Edits to a nanobody designed against a PqqD family chaperone

The target is the PqqD family peptide modification chaperone from Hydrocarboniphaga.

Target sequence: MQDFEPGAARGLLRLAQGYKVIAAKRSLSGPGGMIPVNELGLAILNLCNGTLDAQGIESRVRGQFGGSTQDLEEFIGALKTRGWISCD

Starting nanobody, numbered sequentially along the chain: QVQLQESGGGLVQAGGSLRLSCAASGTTISNRELGWYRQAPGKEREFVAAIFRNGSTNYADSVKGRFTISRDNAKNTVYLQMNSLKPEDTAVYYCAVEDSKGYHFGLLDYWGQGTQVTVSS

Predicted complex (target, then binder):
Amino acid sequence: MQDFEPGAARGLLRLAQGYKVIAAKRSLSGPGGMIPVNELGLAILNLCNGTLDAQGIESRVRGQFGGSTQDLEEFIGALKTRGWISCD
Amino acid sequence: QVQLQESGGGLVQAGGSLRLSCAASGTTISNRELGWYRQAPGKEREFVAAIFRNGSTNYADSVKGRFTISRDNAKNTVYLQMNSLKPEDTAVYYCAVEDSKGYHFGLLDYWGQGTQVTVSS
């Protein structure tokens, strides 16, 4: 079962409170304003919906955008460090 | 050191045209996503146009049909051709380019200083 229970699952990623992807503006919207992102950033952030862990997100984007697993892991880690995504 | 330098802004009458240039140094722009953004006084910076790694483009609804983004890899320069300008296009225009690696991988990390475009009625 791929469904998850909110707030209980470890490793599942979602946008932090107050953050939303605004695709038409190619940006992540948050409390401090708009953060412009590229195509890969949009794809990753749209997958941060509480249903996938980092590896699940990486597997979905890697075939489309290329890049090493290490680069993807570093970027996702940076999203957590910046407080833009949270780990449930 | 990556540097982006915009030029080509200025004062223009409504209905007129301008071509903005953004020259890059310290990196190449080929196979990189690039974009133009703008910020009017008292407003948030907003997306204008992007050219993607594969050469396809995307535009904000407010500029579709009037603005064209392009690049010249040999000159390491990105352009914004702006036609049929309106007073609401008045803003500082910034170019940006993505970083291709690491924890900046999904962001537009490098930005120019901006060039002022003022459209009078």

All structures and binding effects described here are computed, not measured.

The first round places arginine in place of the binder's Glu33 (CDR1) and lysine in place of Leu108 (CDR3), and the predicted interface becomes much weaker. Glu33 forms a salt bridge with target Arg26, while Leu108 rests on target Pro36 and Val37. The variant has no reliable docking position. Charge repulsion or the loss of a nonpolar contact could be responsible, and the starting design remains the baseline.

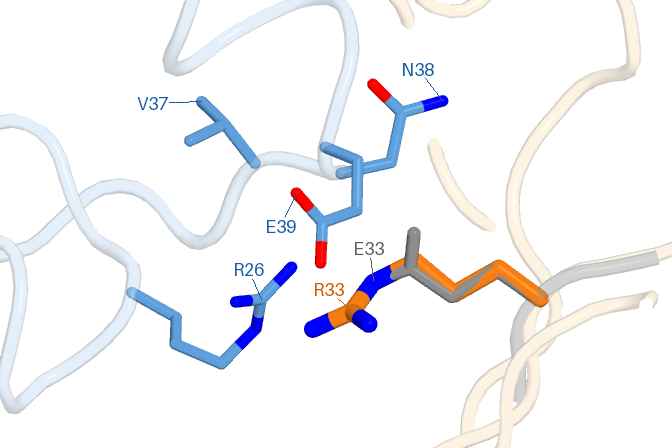
Arginine in place of Glu33 near target Arg26 and Glu39, overlaid on the earlier pose, with the old side chain gray, the new one orange and target residues blue. Throughout, dashed lines are the polar contacts of just the one model drawn; only those that persist from model to model count as bonds in the text.

Tyrosine in place of both Ala50 (CDR2) and Leu108 is expected to lower affinity sharply. Ala50 only grazes target Arg26, but a large ring may not fit there. The model cannot place this variant with certainty, and both edits are dropped.

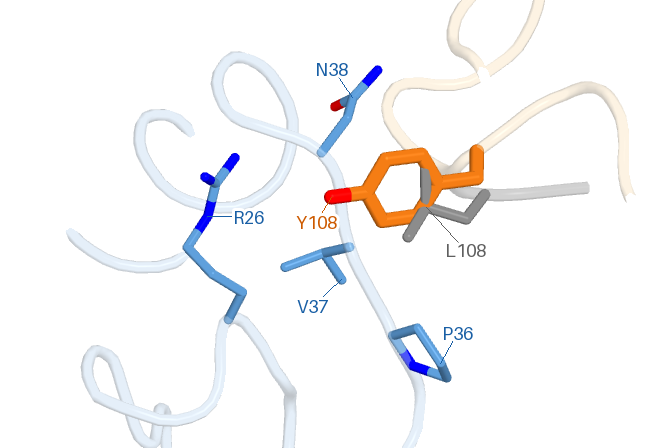
Tyrosine in place of Leu108, with target Pro36, Val37 and Asn38.

When asparagine in place of Phe52 (CDR2) and isoleucine in place of Phe105 (CDR3) are introduced, predicted binding improves. Asn52 hydrogen-bonds to target Arg26, where the ring only packed, and stays against Glu39. Ile105 keeps the backbone hydrogen bond to target Asn38 and the packing on Leu40, Asp71 and Phe75, but gives up Gly67 and Leu72. In addition, binder Arg53 now meets target Leu40 and the Phe65 backbone, and binder Asn58 bonds to Arg26. The smaller side chains may let CDR2 settle closer, though neither edit can be credited alone. Both enter the baseline.

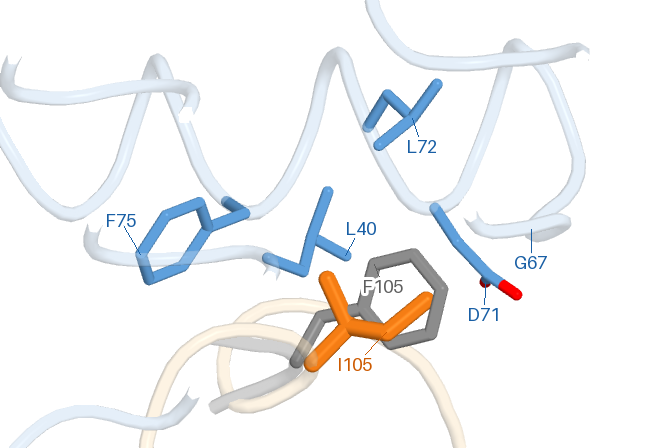
Isoleucine in place of Phe105, with target Leu40, Asp71, Leu72 and Phe75.

Under leucine in place of Arg53 (CDR2) and glutamate in place of Gly102 (CDR3), the modelled interface becomes far weaker. No dependable complex emerges, so the pair is discarded. Leucine cannot reproduce the arginine's hydrogen bond to target Phe65. Gly102 bonds to target Asp71 through its backbone, and a side chain here may crowd that approach.

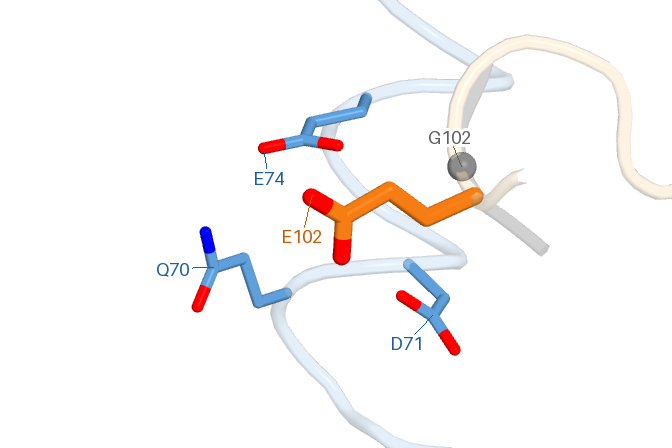
Glutamate in place of Gly102, with target Gln70, Asp71 and Glu74.

Tyrosine in place of Leu108, now alone, is expected to leave affinity about the same. The ring lies on target Val37 and Asn38, as the leucine does in this baseline. Binder Tyr37 and Leu107 gain hydrogen bonds to target Arg26 and Asn38, while binder Arg53 loses its contacts. The edit is not kept, but its tolerance points to Tyr50 as the likelier problem in the second round, albeit on a different baseline.

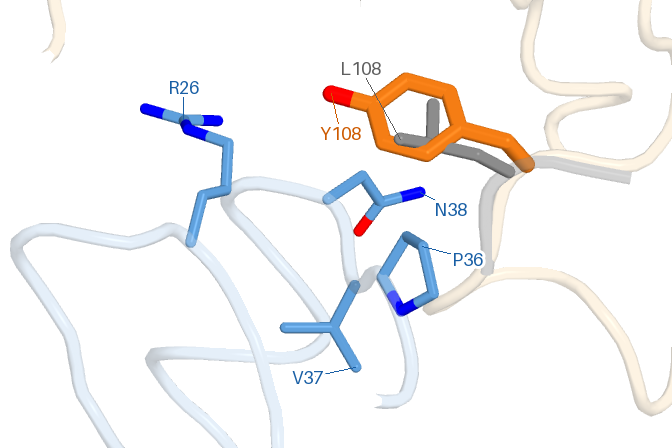
Tyrosine in place of Leu108, with target Arg26, Pro36, Val37 and Asn38.

When histidine in place of Glu33 and glutamine in place of Arg53 are introduced, predicted binding declines steeply. Binder Glu33 lies close to the like charge of target Glu39, but removing it also sacrifices the salt bridge with Arg26. The shorter glutamine may not reach target Phe65. The variant's placement is uncertain, and the baseline stands.

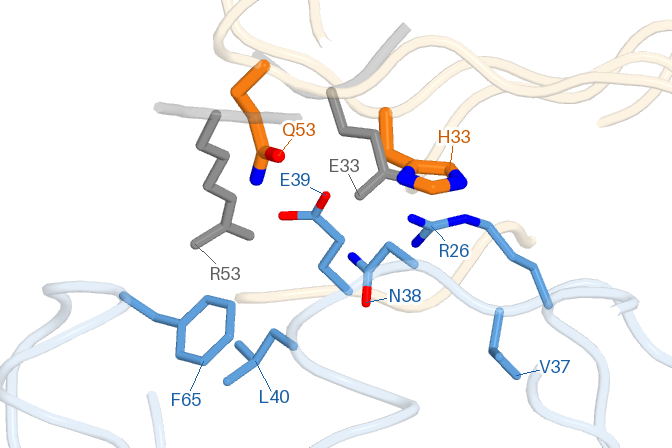
Histidine in place of Glu33 and glutamine in place of Arg53, with target Arg26, Glu39, Leu40 and Phe65.

Under lysine in place of Gly102 and glycine in place of Leu108, the computed interface becomes much weaker. Lysine might seem to complement target Asp71, yet no credible binding mode results. Position 102 may lack room for either charge, and Gly108 has no side chain to lay on target Val37 and Asn38. Neither edit is kept.

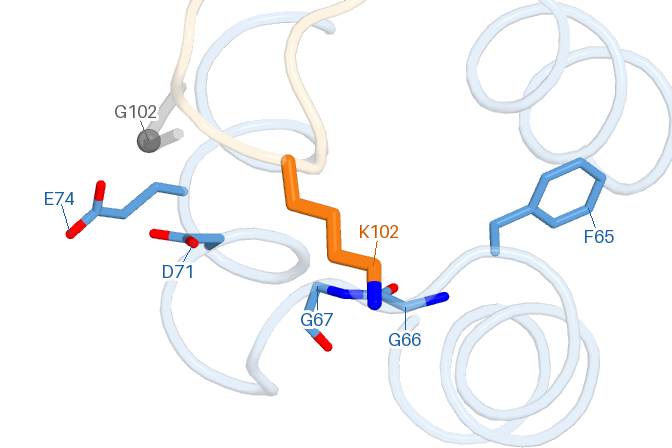
Lysine in place of Gly102, overlaid on the earlier pose, with target Asp71 and Glu74.

Aspartate in place of Ala50, with leucine in place of Arg53, is expected to lower affinity greatly. Ala50 now sits against target Arg26, where an acid could in principle pair, but the complex is too uncertain to show it. A tight fit at position 50 or the loss of Arg53's bond to target Phe65 could explain the result. The baseline is unchanged.

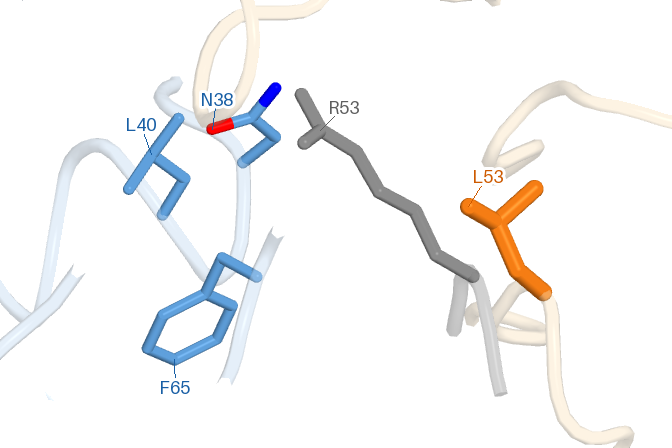
Leucine in place of Arg53, overlaid on the earlier pose, with target Asn38, Leu40 and Phe65.

When aspartate in place of His104 (CDR3) is introduced, predicted binding improves. The histidine only brushes target Phe75 and Arg82, whereas the aspartate forms a salt bridge with Arg82. This charge pair is the likely source of the gain, and Asp104 joins the baseline.

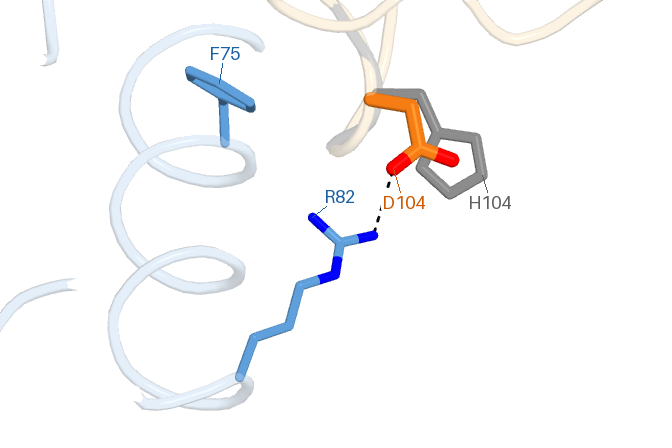
Aspartate in place of His104, with target Phe75 and Arg82.

Under glutamate in place of Lys101 (CDR3) and leucine in place of Gly102, the predicted interface becomes far weaker. Lys101's light touch on target Asp71 and Gly102's backbone bond to it both disappear, and neither new residue holds a lasting contact. Charge repulsion at 101 or bulk at 102 may push the loop away. Both edits are dropped.

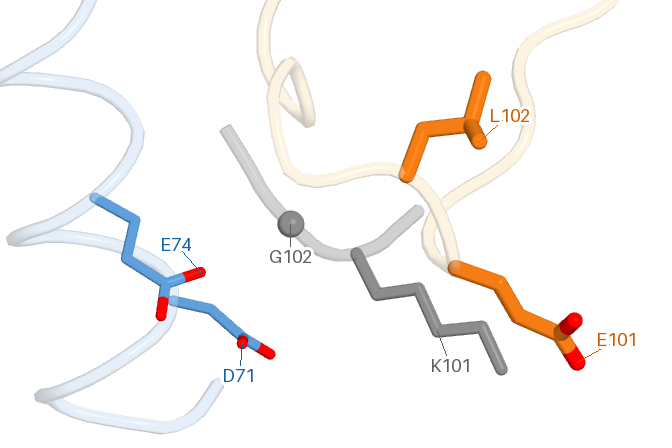
Glutamate in place of Lys101 and leucine in place of Gly102, with target Asp71 and Glu74.

Phenylalanine in place of Leu107 (CDR3) is expected to lower affinity. Leucine lies against target Phe75 and Trp84, and the ring keeps these while also reaching Val37 and Arg82. The wider contact does not explain the decline, although the rigid ring may fit less comfortably. Leucine stays.

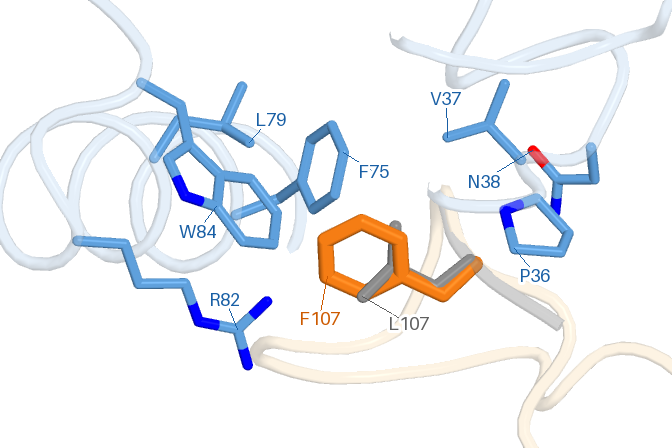
Phenylalanine in place of Leu107, with target Val37, Phe75, Arg82 and Trp84.

When glutamate in place of Leu107 is introduced, computed binding declines sharply. The binder no longer docks convincingly, probably because a carboxylate is costly to bury against the target's aromatic Phe75 and Trp84. Leucine is again retained.

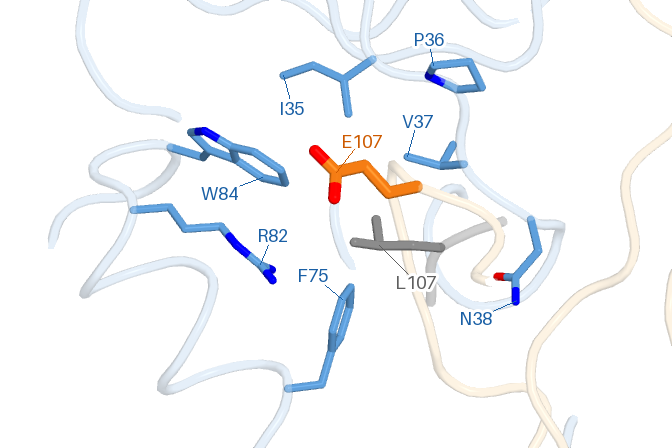
Glutamate in place of Leu107, overlaid on the earlier pose, with target Phe75 and Trp84.

Under glycine in place of Ser100 and serine in place of Tyr103, both in CDR3, the predicted interface becomes stronger. Position 100 has no persistent target contact before or after, and Ser103 keeps the tyrosine's contact with target Glu74 while losing Ala78. These contacts do not account for the gain, which may instead reflect an easier loop conformation. Both edits enter the baseline.

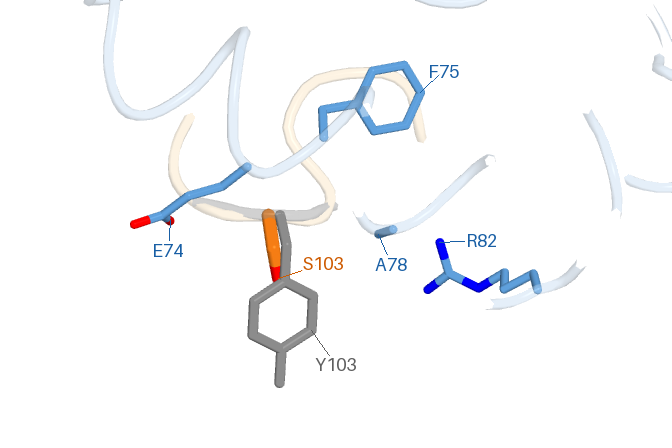
Serine in place of Tyr103, with target Glu74, Ala78 and Arg82.

Aspartate in place of Gly106 (CDR3) is expected to lower affinity severely. The glycine's backbone hydrogen-bonds to that of target Asn38, a close approach that probably leaves little room for a side chain. The variant finds no well-defined position and is set aside.

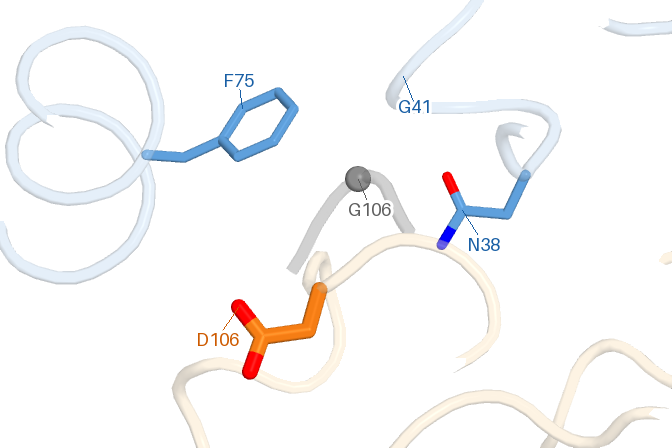
Aspartate in place of Gly106, overlaid on the earlier pose, with target Asn38, Gly41 and Phe75.

When aspartate in place of Ser103 and arginine in place of Gly106 are introduced, modelled binding declines steeply. Asp103 would bring like charge toward target Glu74, and Arg106 would crowd the backbone pairing with target Asn38. The docking is too doubtful to confirm either effect, and the baseline holds.

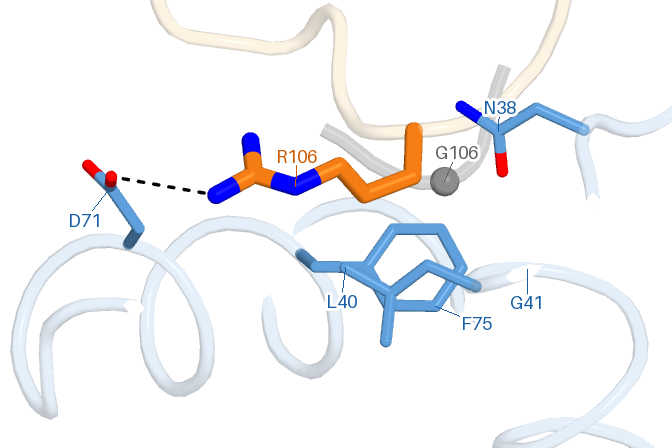
Arginine in place of Gly106, with target Asn38, Leu40 and Phe75.

Under tyrosine in place of both Asn52 and Leu107, the predicted interface becomes much weaker. Tyr52 packs on target Glu39 and Phe65 but loses the hydrogen bond to Arg26. Tyr107 keeps target Phe75, touches Trp84 and bonds to Arg82, but forfeits the backbone bond that Leu107 now makes to Asn38. Binder Ala50 and Asn58 also leave Arg26, and binder Glu44 comes off target Met34. The rings appear to shift the binder, and neither is kept.

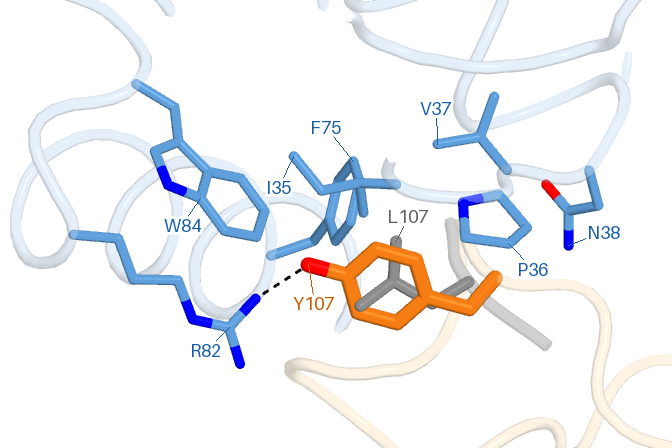
Tyrosine in place of Leu107, with target Asn38, Phe75, Arg82 and Trp84.

Leucine in place of Asn58 (CDR2), with alanine in place of Gly106, is expected to lower affinity greatly. Leu58 cannot hydrogen-bond to target Arg26 and only skims it. Ala106 keeps the backbone bond to target Asn38 and touches Leu40 and Phe75, but neighboring Leu107 loses its own bond to Asn38. Binder Glu44 and Ala50 lose contacts too. Even a methyl group may displace the loop, though the two effects cannot be separated. Both edits are dropped.

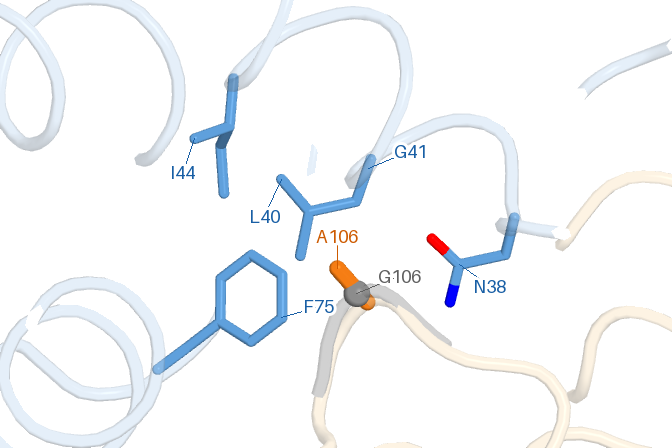
Alanine in place of Gly106, with target Asn38, Leu40 and Phe75.

The best design overall carries Asn52, Gly100, Ser103, Asp104 and Ile105. It is predicted to bind far better than the starting nanobody, with a confidently modelled interface.

Final sequence: QVQLQESGGGLVQAGGSLRLSCAASGTTISNRELGWYRQAPGKEREFVAAINRNGSTNYADSVKGRFTISRDNAKNTVYLQMNSLKPEDTAVYYCAVEDGKGSDIGLLDYWGQGTQVTVSS

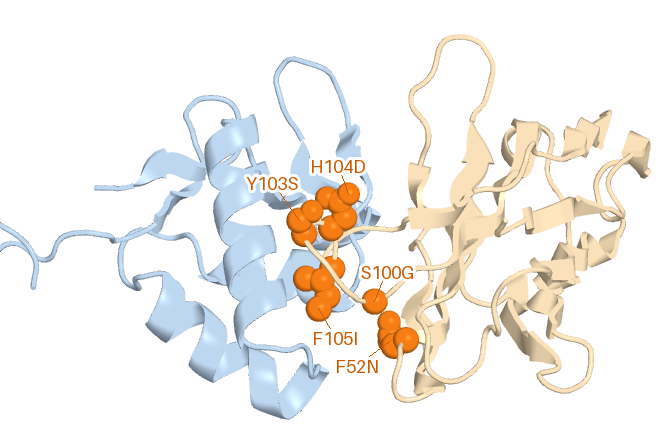
The final complex, with the target pale blue, the binder pale orange and the changed side chains as orange spheres.

The predictions favor a binder that surrounds target Arg26 with an acid at position 33, small hydrogen-bonding side chains at 52 and 58, and alanine at 50. Binder Arg53 reaches the target's Phe65 backbone, while framework Tyr37, Glu44, Phe47 and Trp111 cover the stretches around target Lys25, Met34 and Pro36. In CDR3, they favor an acid at 104 facing target Arg82, aliphatic side chains at 105 and 107 against Phe75, and glycines at 102 and 106, where the backbone bonds to target Asp71 and Asn38. Position 108 accepts leucine or tyrosine.

Single edits argue most directly against phenylalanine or glutamate at 107 and aspartate at 106. Paired edits suggest, less firmly, avoiding replacements of Glu33, Ala50, Arg53, Asn58 and Gly102. Overall, the predictions favor matched charges and undisturbed backbone hydrogen bonds over added bulk.